The starting design is an 87-residue helical minibinder against the competence protein TfoX from Burkholderiales (the sequence may represent one domain). It has no well-defined position on the target. All structures and changes in binding described here come from computation, and none was measured experimentally.

Target sequence: MPIRRPPKPSTTPRPAGEPALAVLPGLGPRSQAMLAAAGIPDLATLRRLGAVVAYARVKRNDPRASLNLLWGIEAALTGLPWQTVAREHRTSLLLALDALEDPKSPRQ

Starting design: MIAELVKEIVKSKKNKREIYKELVKLVKKAKSIKELKEMADALADLLSKIDKQVKKYVKKNMKSLKNKDSIKNYVKIMIKFIVEDLQ

The predicted pose of the binder on its target:
Amino acid sequence: MPIRRPPKPSTTPRPAGEPALAVLPGLGPRSQAMLAAAGIPDLATLRRLGAVVAYARVKRNDPRASLNLLWGIEAALTGLPWQTVAREHRTSLLLALDALEDPKSPRQ
Amino acid sequence: MIAELVKEIVKSKKNKREIYKELVKLVKKAKSIKELKEMADALADLLSKIDKQVKKYVKKNMKSLKNKDSIKNYVKIMIKFIVEDLQ
Repeated sequence: MPIRRPPKPSTTPRPAGEPALAVLPGLGPRSQAMLAAAGIPDLATLRRLGAVVAYARVKRNDPRASLNLLWGIEAALTGLPWQTVAREHRTSLLLALDALEDPKSPRQ
Repeated sequence: MIAELVKEIVKSKKNKREIYKELVKLVKKAKSIKELKEMADALADLLSKIDKQVKKYVKKNMKSLKNKDSIKNYVKIMIKFIVEDLQ
């Protein structure tokens, strides 16, 4: 019968100044952590880079990142279900990713 | 026309490995950037049946690729996707 002692409400107070990635459906805590570790901590940065550039940065930083992250980012940015992205956007996203990794591409 | 050869090879009843080898051989026979871009356009037409955005990305990427070797590499990447998606 321990009365729950409320902890200090560190969970209530700190409104972030920037929109968090958590406002995007389909980006779970692990995806958000990988994006933040790659220097993409907020929605504005993610929208500016787009899914392909963002994923490439994460993959460079964490080689265990999978294509599910790429589908998830594109789904979050477009509002599409991730299954639709993986089925209907797969080829264009992978082509863009491979072109980005070409050392002669000026978009890098 | 190299574009017609690409489509003929892709529509052949050969297995994936043979289609891949024939397309790569055609890349090696291409003597100019123009021929390589014609191959890319034909491959993009075929891939667009799966992903309608492919033509847009190929057009954009081809503008940024300036030398023959980088264009050859991009076309080889497209060949990989063709082989994976058709069989």

Each round alters the binder and is compared with the reference, the best design up to that point.

## Round 1: F81M

F81, in helix 5, has no assignable contacts in the unplaced starting design. With methionine here, the binder is predicted to bind more weakly. Its position stays unresolved, so contacts cannot explain the decline, and F81 is kept.

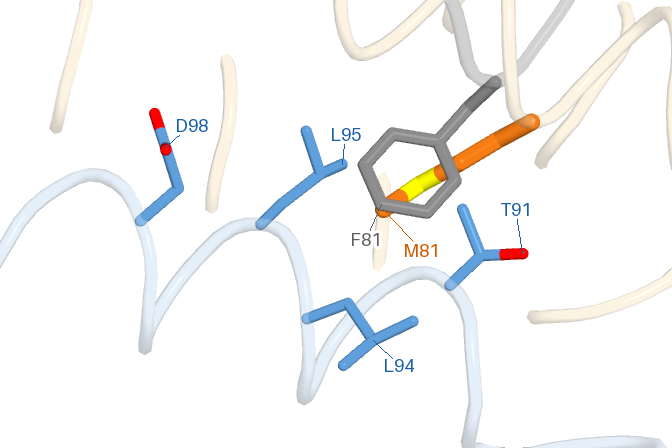
F81M near target T91, L94, L95 and D98, with the old side chain gray, the new one orange and target residues blue. The close-ups each come from a single predicted structure, whose polar contacts are dashed; a bond that most other predictions lack is treated as absent in the text.

## Round 2: F81Y

The same phenylalanine, with no known partners, becomes tyrosine. The modelled interaction gets stronger, and this design becomes the reference. The binder now settles on a target helix, where Y81 packs against T91, L94 and L95 and hydrogen-bonds to D98. Tyrosine probably suits this spot because its ring covers nonpolar surface while the added hydroxyl reaches the neighboring carboxylate.

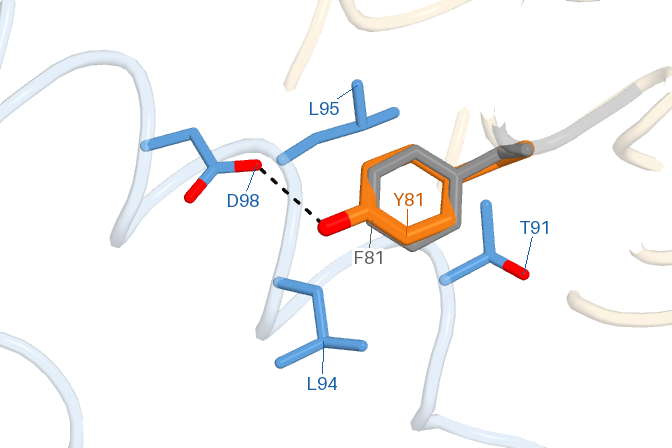
F81Y with target T91, L94, L95 and D98.

## Round 3: I77V

I77, one turn from Y81, rests against target L95 and D98. Shortening it to valine is predicted to weaken binding, so I77 stays. The binder loses its defined position, perhaps because valine has too little reach toward the target helix.

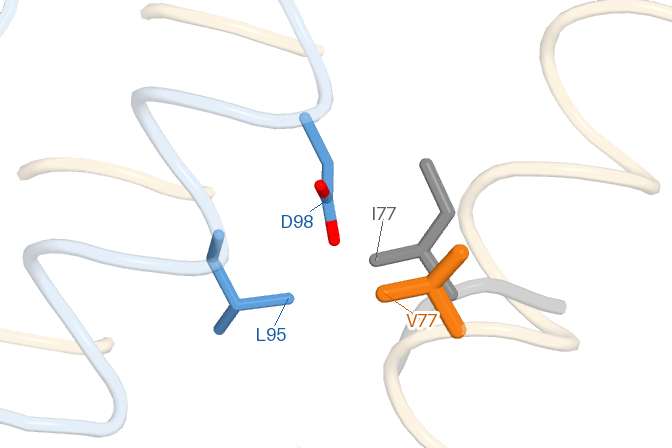
I77V beside target L95 and D98.

## Round 4: S64L+I77K

S64, in helix 4, makes no consistent contact, while I77 lies against target L95 and D98. The pair is predicted to be deleterious and is dropped. The variant cannot be placed reliably, and the effect cannot be assigned to either change alone.

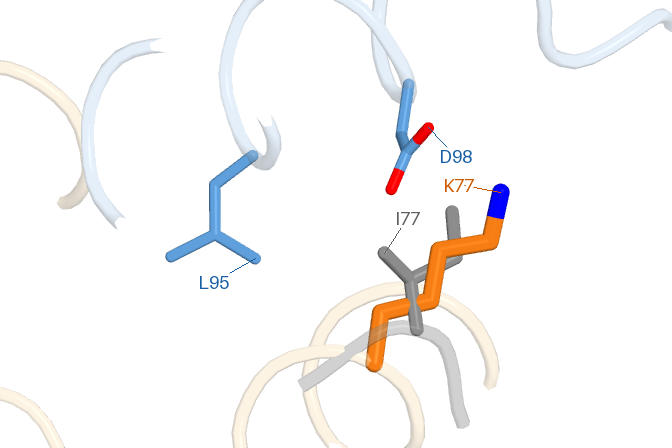
I77K beside target L95 and D98.

## Round 5: L47F

L47, in helix 3, packs against target T91. Phenylalanine is predicted to weaken binding greatly, and the reference is unchanged. No clear binding mode survives, suggesting that a rigid ring fits this space less well than leucine.

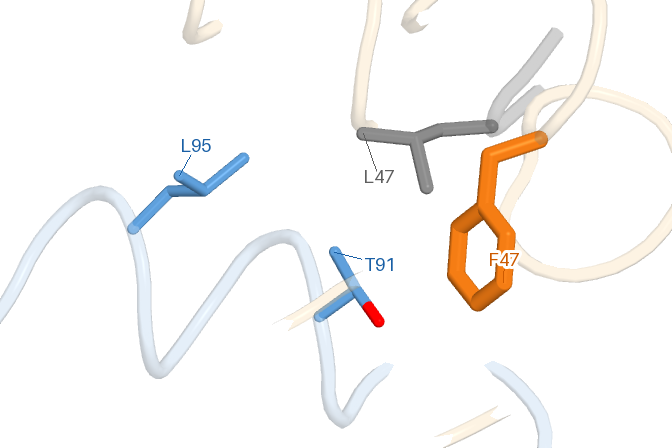
L47F near target T91 and L95.

## Round 6: V54T+N61G+S70K

In helix 4, V54 packs against target T91 and S92, and N61 grazes A96 and A99. S70, in helix 5, has no regular partner. The modelled interaction gets much weaker, and the set is discarded. The binder's placement becomes uncertain. Threonine adds polarity at a packed position and glycine can destabilize a helix, so either could contribute.

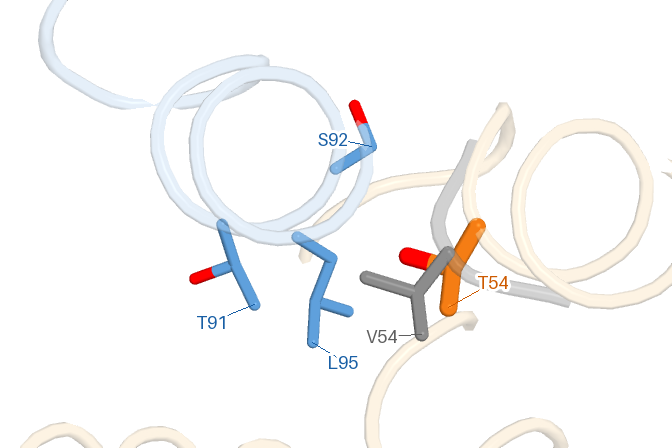
V54T with target T91, S92 and L95.

## Round 7: K52Q+Y74E+Y81I

K52 brushes target E88, Y74 lies against L95 and A99, and Y81 covers T91, L94 and L95 while bonding to D98. This variant is predicted to bind far more weakly and is not kept. It has no reliable position. Plausible causes include losing the ring and hydroxyl of Y81 and putting a charge beside a nonpolar target patch.

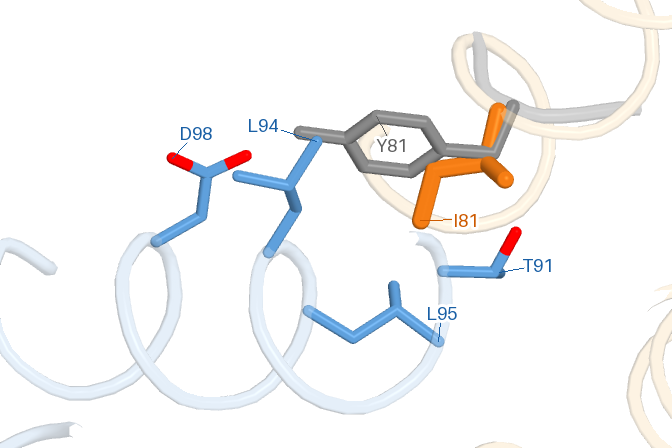
Y81I, laid onto the earlier design's pose, with target T91, L94, L95 and D98.

## Round 8: E8A+N61R+Y74L

E8, in helix 1, has no lasting target contact. N61 lightly touches target A96 and A99, and Y74 packs against L95 and A99. Together the changes are predicted to strengthen binding greatly, giving a new reference.

A8 and R61 make no consistent contacts, and L74 only skims L95 and A99. Binder Y57 shifts from target S92 to L95, I77 gains A99, and L47 loosens from T91. The smaller residue at 74 may let the helices settle differently, although no change is tested alone.

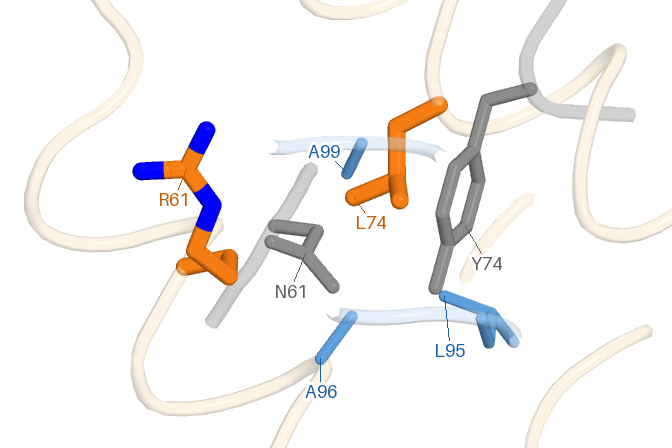
Y74L and N61R near target L95, A96 and A99.

## Round 9: I50A+Y57F+S70N

I50 grazes target E88 and T91, Y57 packs against L95 and A96, and S70 just reaches K104. The combination is predicted to be deleterious, so the reference stands. F57 keeps the same partners, A50 skims target R87 and E88, and N70 stays near K104. Binder L47 regains T91 and E84 forms a salt bridge with target R90, but I77 loses A99. These mixed shifts offer no clear explanation.

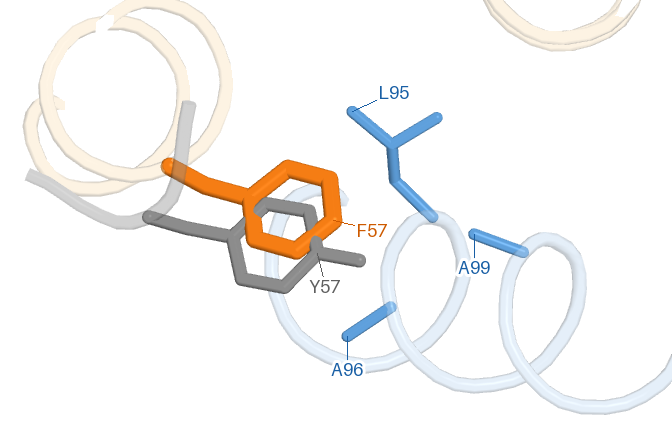
Y57F with target L95, A96 and A99.

## Round 10: L47F+N67T+L74Q

L47 lightly touches target T91 and L95, loop residue N67 has no steady partner, and L74 skims L95 and A99. Binding is predicted to be much weaker, and all three changes are dropped. The binder no longer docks in a defined way. L47F is suspect given round 5, though a polar glutamine beside the nonpolar patch may also contribute.

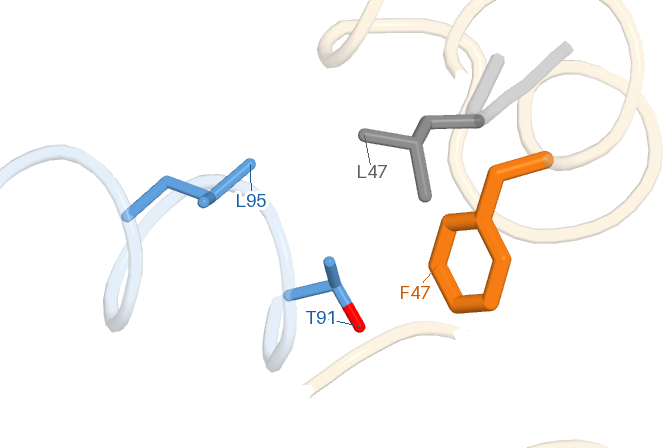
L47F beside target T91 and L95.

## Round 11: D51E+Y57F+N67S

D51, in the loop between helices 3 and 4, nestles against target E88, H89, T91 and S92. It hydrogen-bonds to the backbone of T91 and S92 and to the S92 side chain. Y57 rests on L95 and A96, while N67 has no consistent contact.

The modelled interaction weakens sharply, and the reference is retained. The variant has no settled position. Since F57 was compatible with docking in round 9, D51E is the likeliest cause: an extra methylene could push the carboxylate out of its hydrogen-bonding geometry.

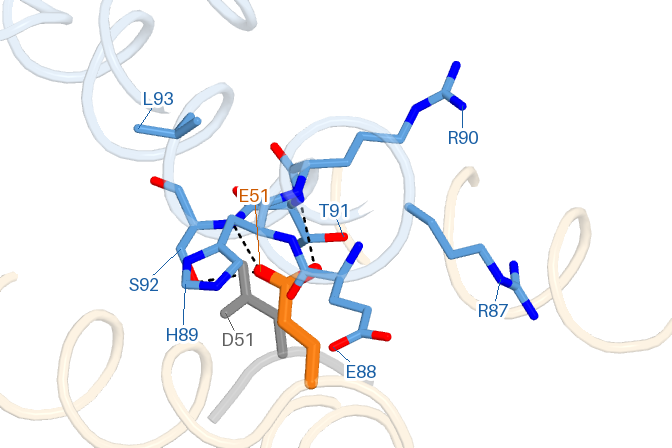
D51E beside the target stretch from R87 to L93.

## Round 12: L47Q

L47 makes only light contact with target T91 and L95. Glutamine here is predicted to be strongly deleterious and is not adopted. Q47 packs against and hydrogen-bonds to T91, which also bonds to binder D85. However, Y81 loses T91, I77 loses A99, and binder K80 loses its salt bridge to D98. The new polar contacts seem to come at the expense of helix 5's fit.

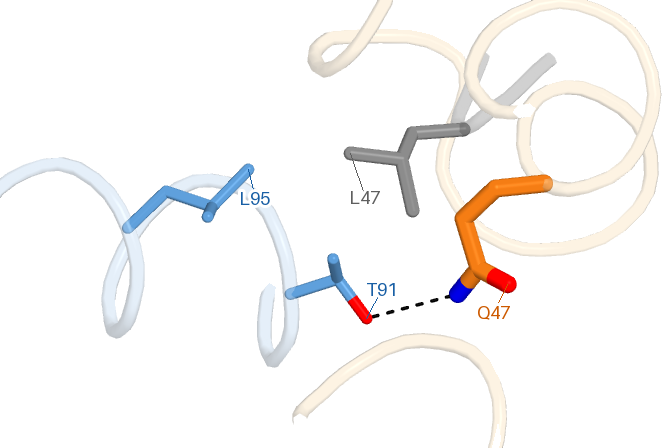
L47Q with target T91 and L95.

## Round 13: I50K+Q53N+I77K

I50 brushes target E88 and T91, Q53 packs against H89, and I77 spans L95, D98 and A99. The variant is predicted to bind more tightly and becomes the reference.

K50 grazes target R87 and E88, N53 grazes H89 and S92, and K77 packs only against D98. Binder L47 regains T91 and N73 hydrogen-bonds to target D102, while D51's packing on T91 and the K80 salt bridge disappear. Lysines near acidic target residues may help, but I77K also featured in round 4, so its value may depend on its surroundings.

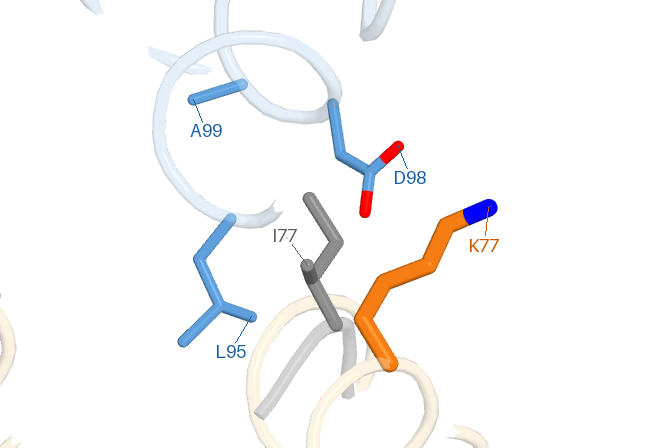
I77K near target L95, D98 and A99.

## Round 14: S64L+S70Q

Both serines lie at the fringe, S64 just touching target P106 and S70 brushing K104 and S105. Replacing them is predicted to strengthen binding, and both changes are carried forward. L64 packs against target Q108, while Q70 and binder R61 pack against P106. The longer side chains appear to extend the interface onto the target's C-terminal loop, though their separate contributions are unknown.

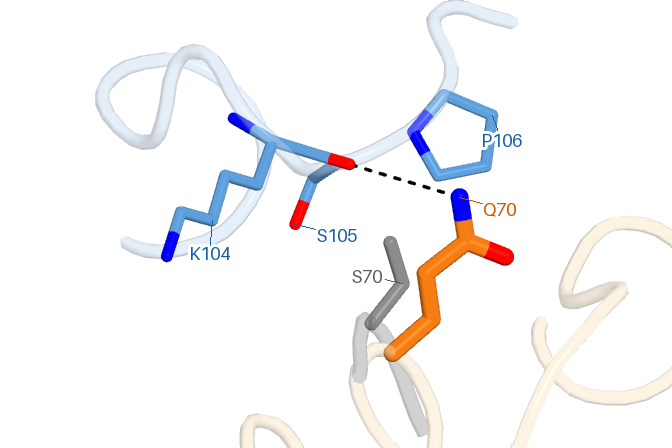
S70Q with target K104, S105 and P106.

## Round 15: R61N+L65I+Y81S

R61 and L65 both pack against target P106, and R61 also hydrogen-bonds to its backbone. Y81 contacts T91, L94, L95 and D98. The modelled interaction gets weaker, leaving the reference in place. N61 and I65 only graze P106, and S81 just reaches T91 and L95. New packing by binder D51, L64 and K77 apparently cannot make up for loosening both ends of the interface.

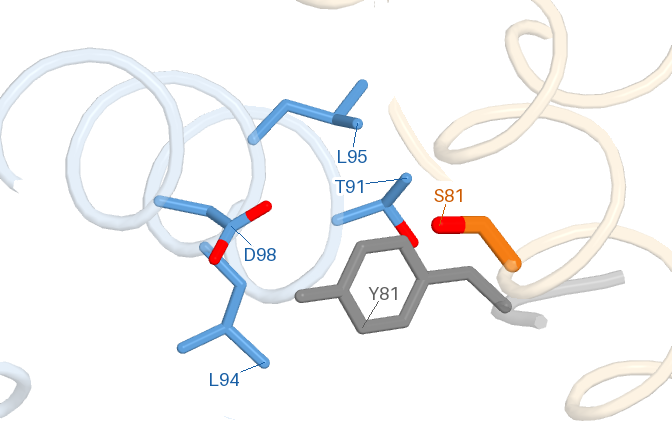
Y81S with target T91, L94, L95 and D98.

## Round 16: D51S+N53Q+L64W

D51 holds its hydrogen bonds to target T91 and S92, N53 skims H89 and S92, and L64 rests on Q108. The set is predicted to weaken binding severely and is discarded. The binder's position is again undefined. N53Q restores an earlier residue, so suspicion falls on losing the D51 carboxylate or adding a bulky tryptophan.

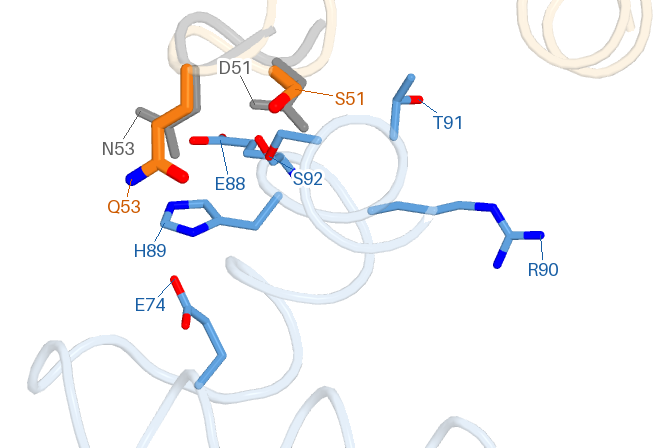
D51S and N53Q, laid onto the earlier design's pose, near target E74 and E88 to S92.

## Round 17: Y57L

Y57 lies against target L95 and A96. With leucine instead, the design is predicted to bind more weakly, so tyrosine stays. L57 packs against S92 and L95, while binder R61 loses P106 and L64 loses Q108. Tyrosine may help hold helix 4 so that these residues reach the target loop.

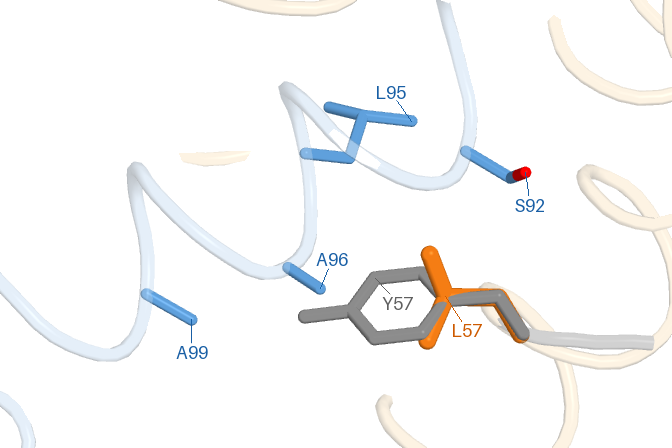
Y57L near target S92, L95, A96 and A99.

## Round 18: L65F

Loop residue L65 packs against target P106. Phenylalanine is predicted to be roughly neutral, and the reference keeps leucine. F65 covers the same proline, which binder L64 now also touches. Either nonpolar side chain seems adequate at this edge.

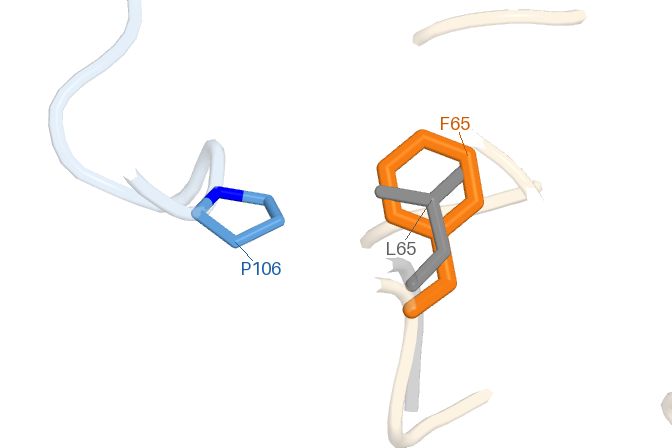
L65F beside target P106.

## Round 19: L47Y+L64Y+M78F

L47 packs against target T91, L64 against Q108, and M78, in helix 5, against L95. The three aromatic replacements are predicted to be strongly deleterious and are not retained. Y47 packs against and hydrogen-bonds to T91, F78 touches T91 and L95, and Y81 adds packing on D98. However, Y64 has no steady partner and R61 loses P106. Added bulk near the target helix may tilt the binder away from the loop.

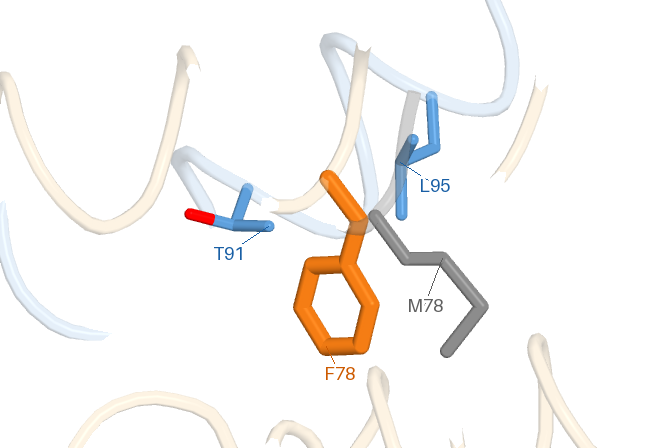
M78F with target T91 and L95.

## The final design

The best design is that of round 14, carrying E8A+I50K+Q53N+N61R+S64L+S70Q+Y74L+I77K+F81Y. It has a well-defined modelled interface and is predicted to bind much more tightly than the starting design.

Final sequence: MIAELVKAIVKSKKNKREIYKELVKLVKKAKSIKELKEMADALADLLSKKDKNVKKYVKKRMKLLKNKDQIKNLVKKMIKYIVEDLQ

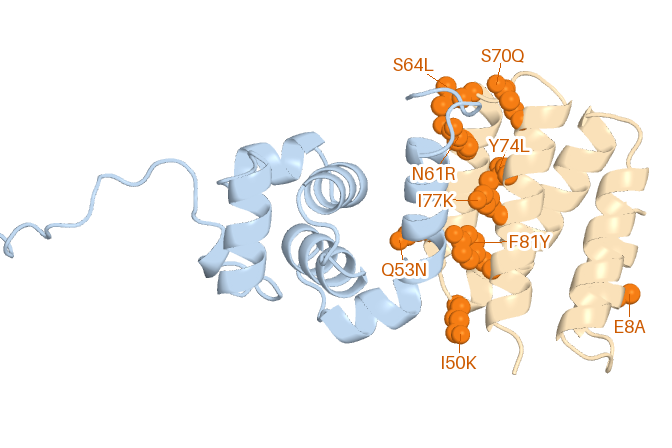
The final complex, with the target pale blue, the binder pale orange and side chains that differ from the start as orange spheres.

## What the predictions favor

The predictions favor nonpolar packing along the target helix, secured by precisely placed hydrogen bonds. Binder L47 and V54 meet target T91, while Y57, M78 and Y81 surround L95. Tyrosine is preferred at 81, where its hydroxyl reaches target D98, and at 57 over leucine. Aspartate at 51 appears to have the length and charge to engage the backbone of T91 and S92. K77 lies against D98, though its benefit is never isolated.

Farther along, the predictions favor side chains long enough to reach the target loop: R61, L65 and Q70 at P106, and L64 at Q108. Position 65 accepts phenylalanine about equally well.

They disfavor aromatic or polar replacements for L47, and every combination that replaces D51 or Y81 fares worse. An extra hydrogen bond to target T91 appears not to be worth displacing contacts elsewhere.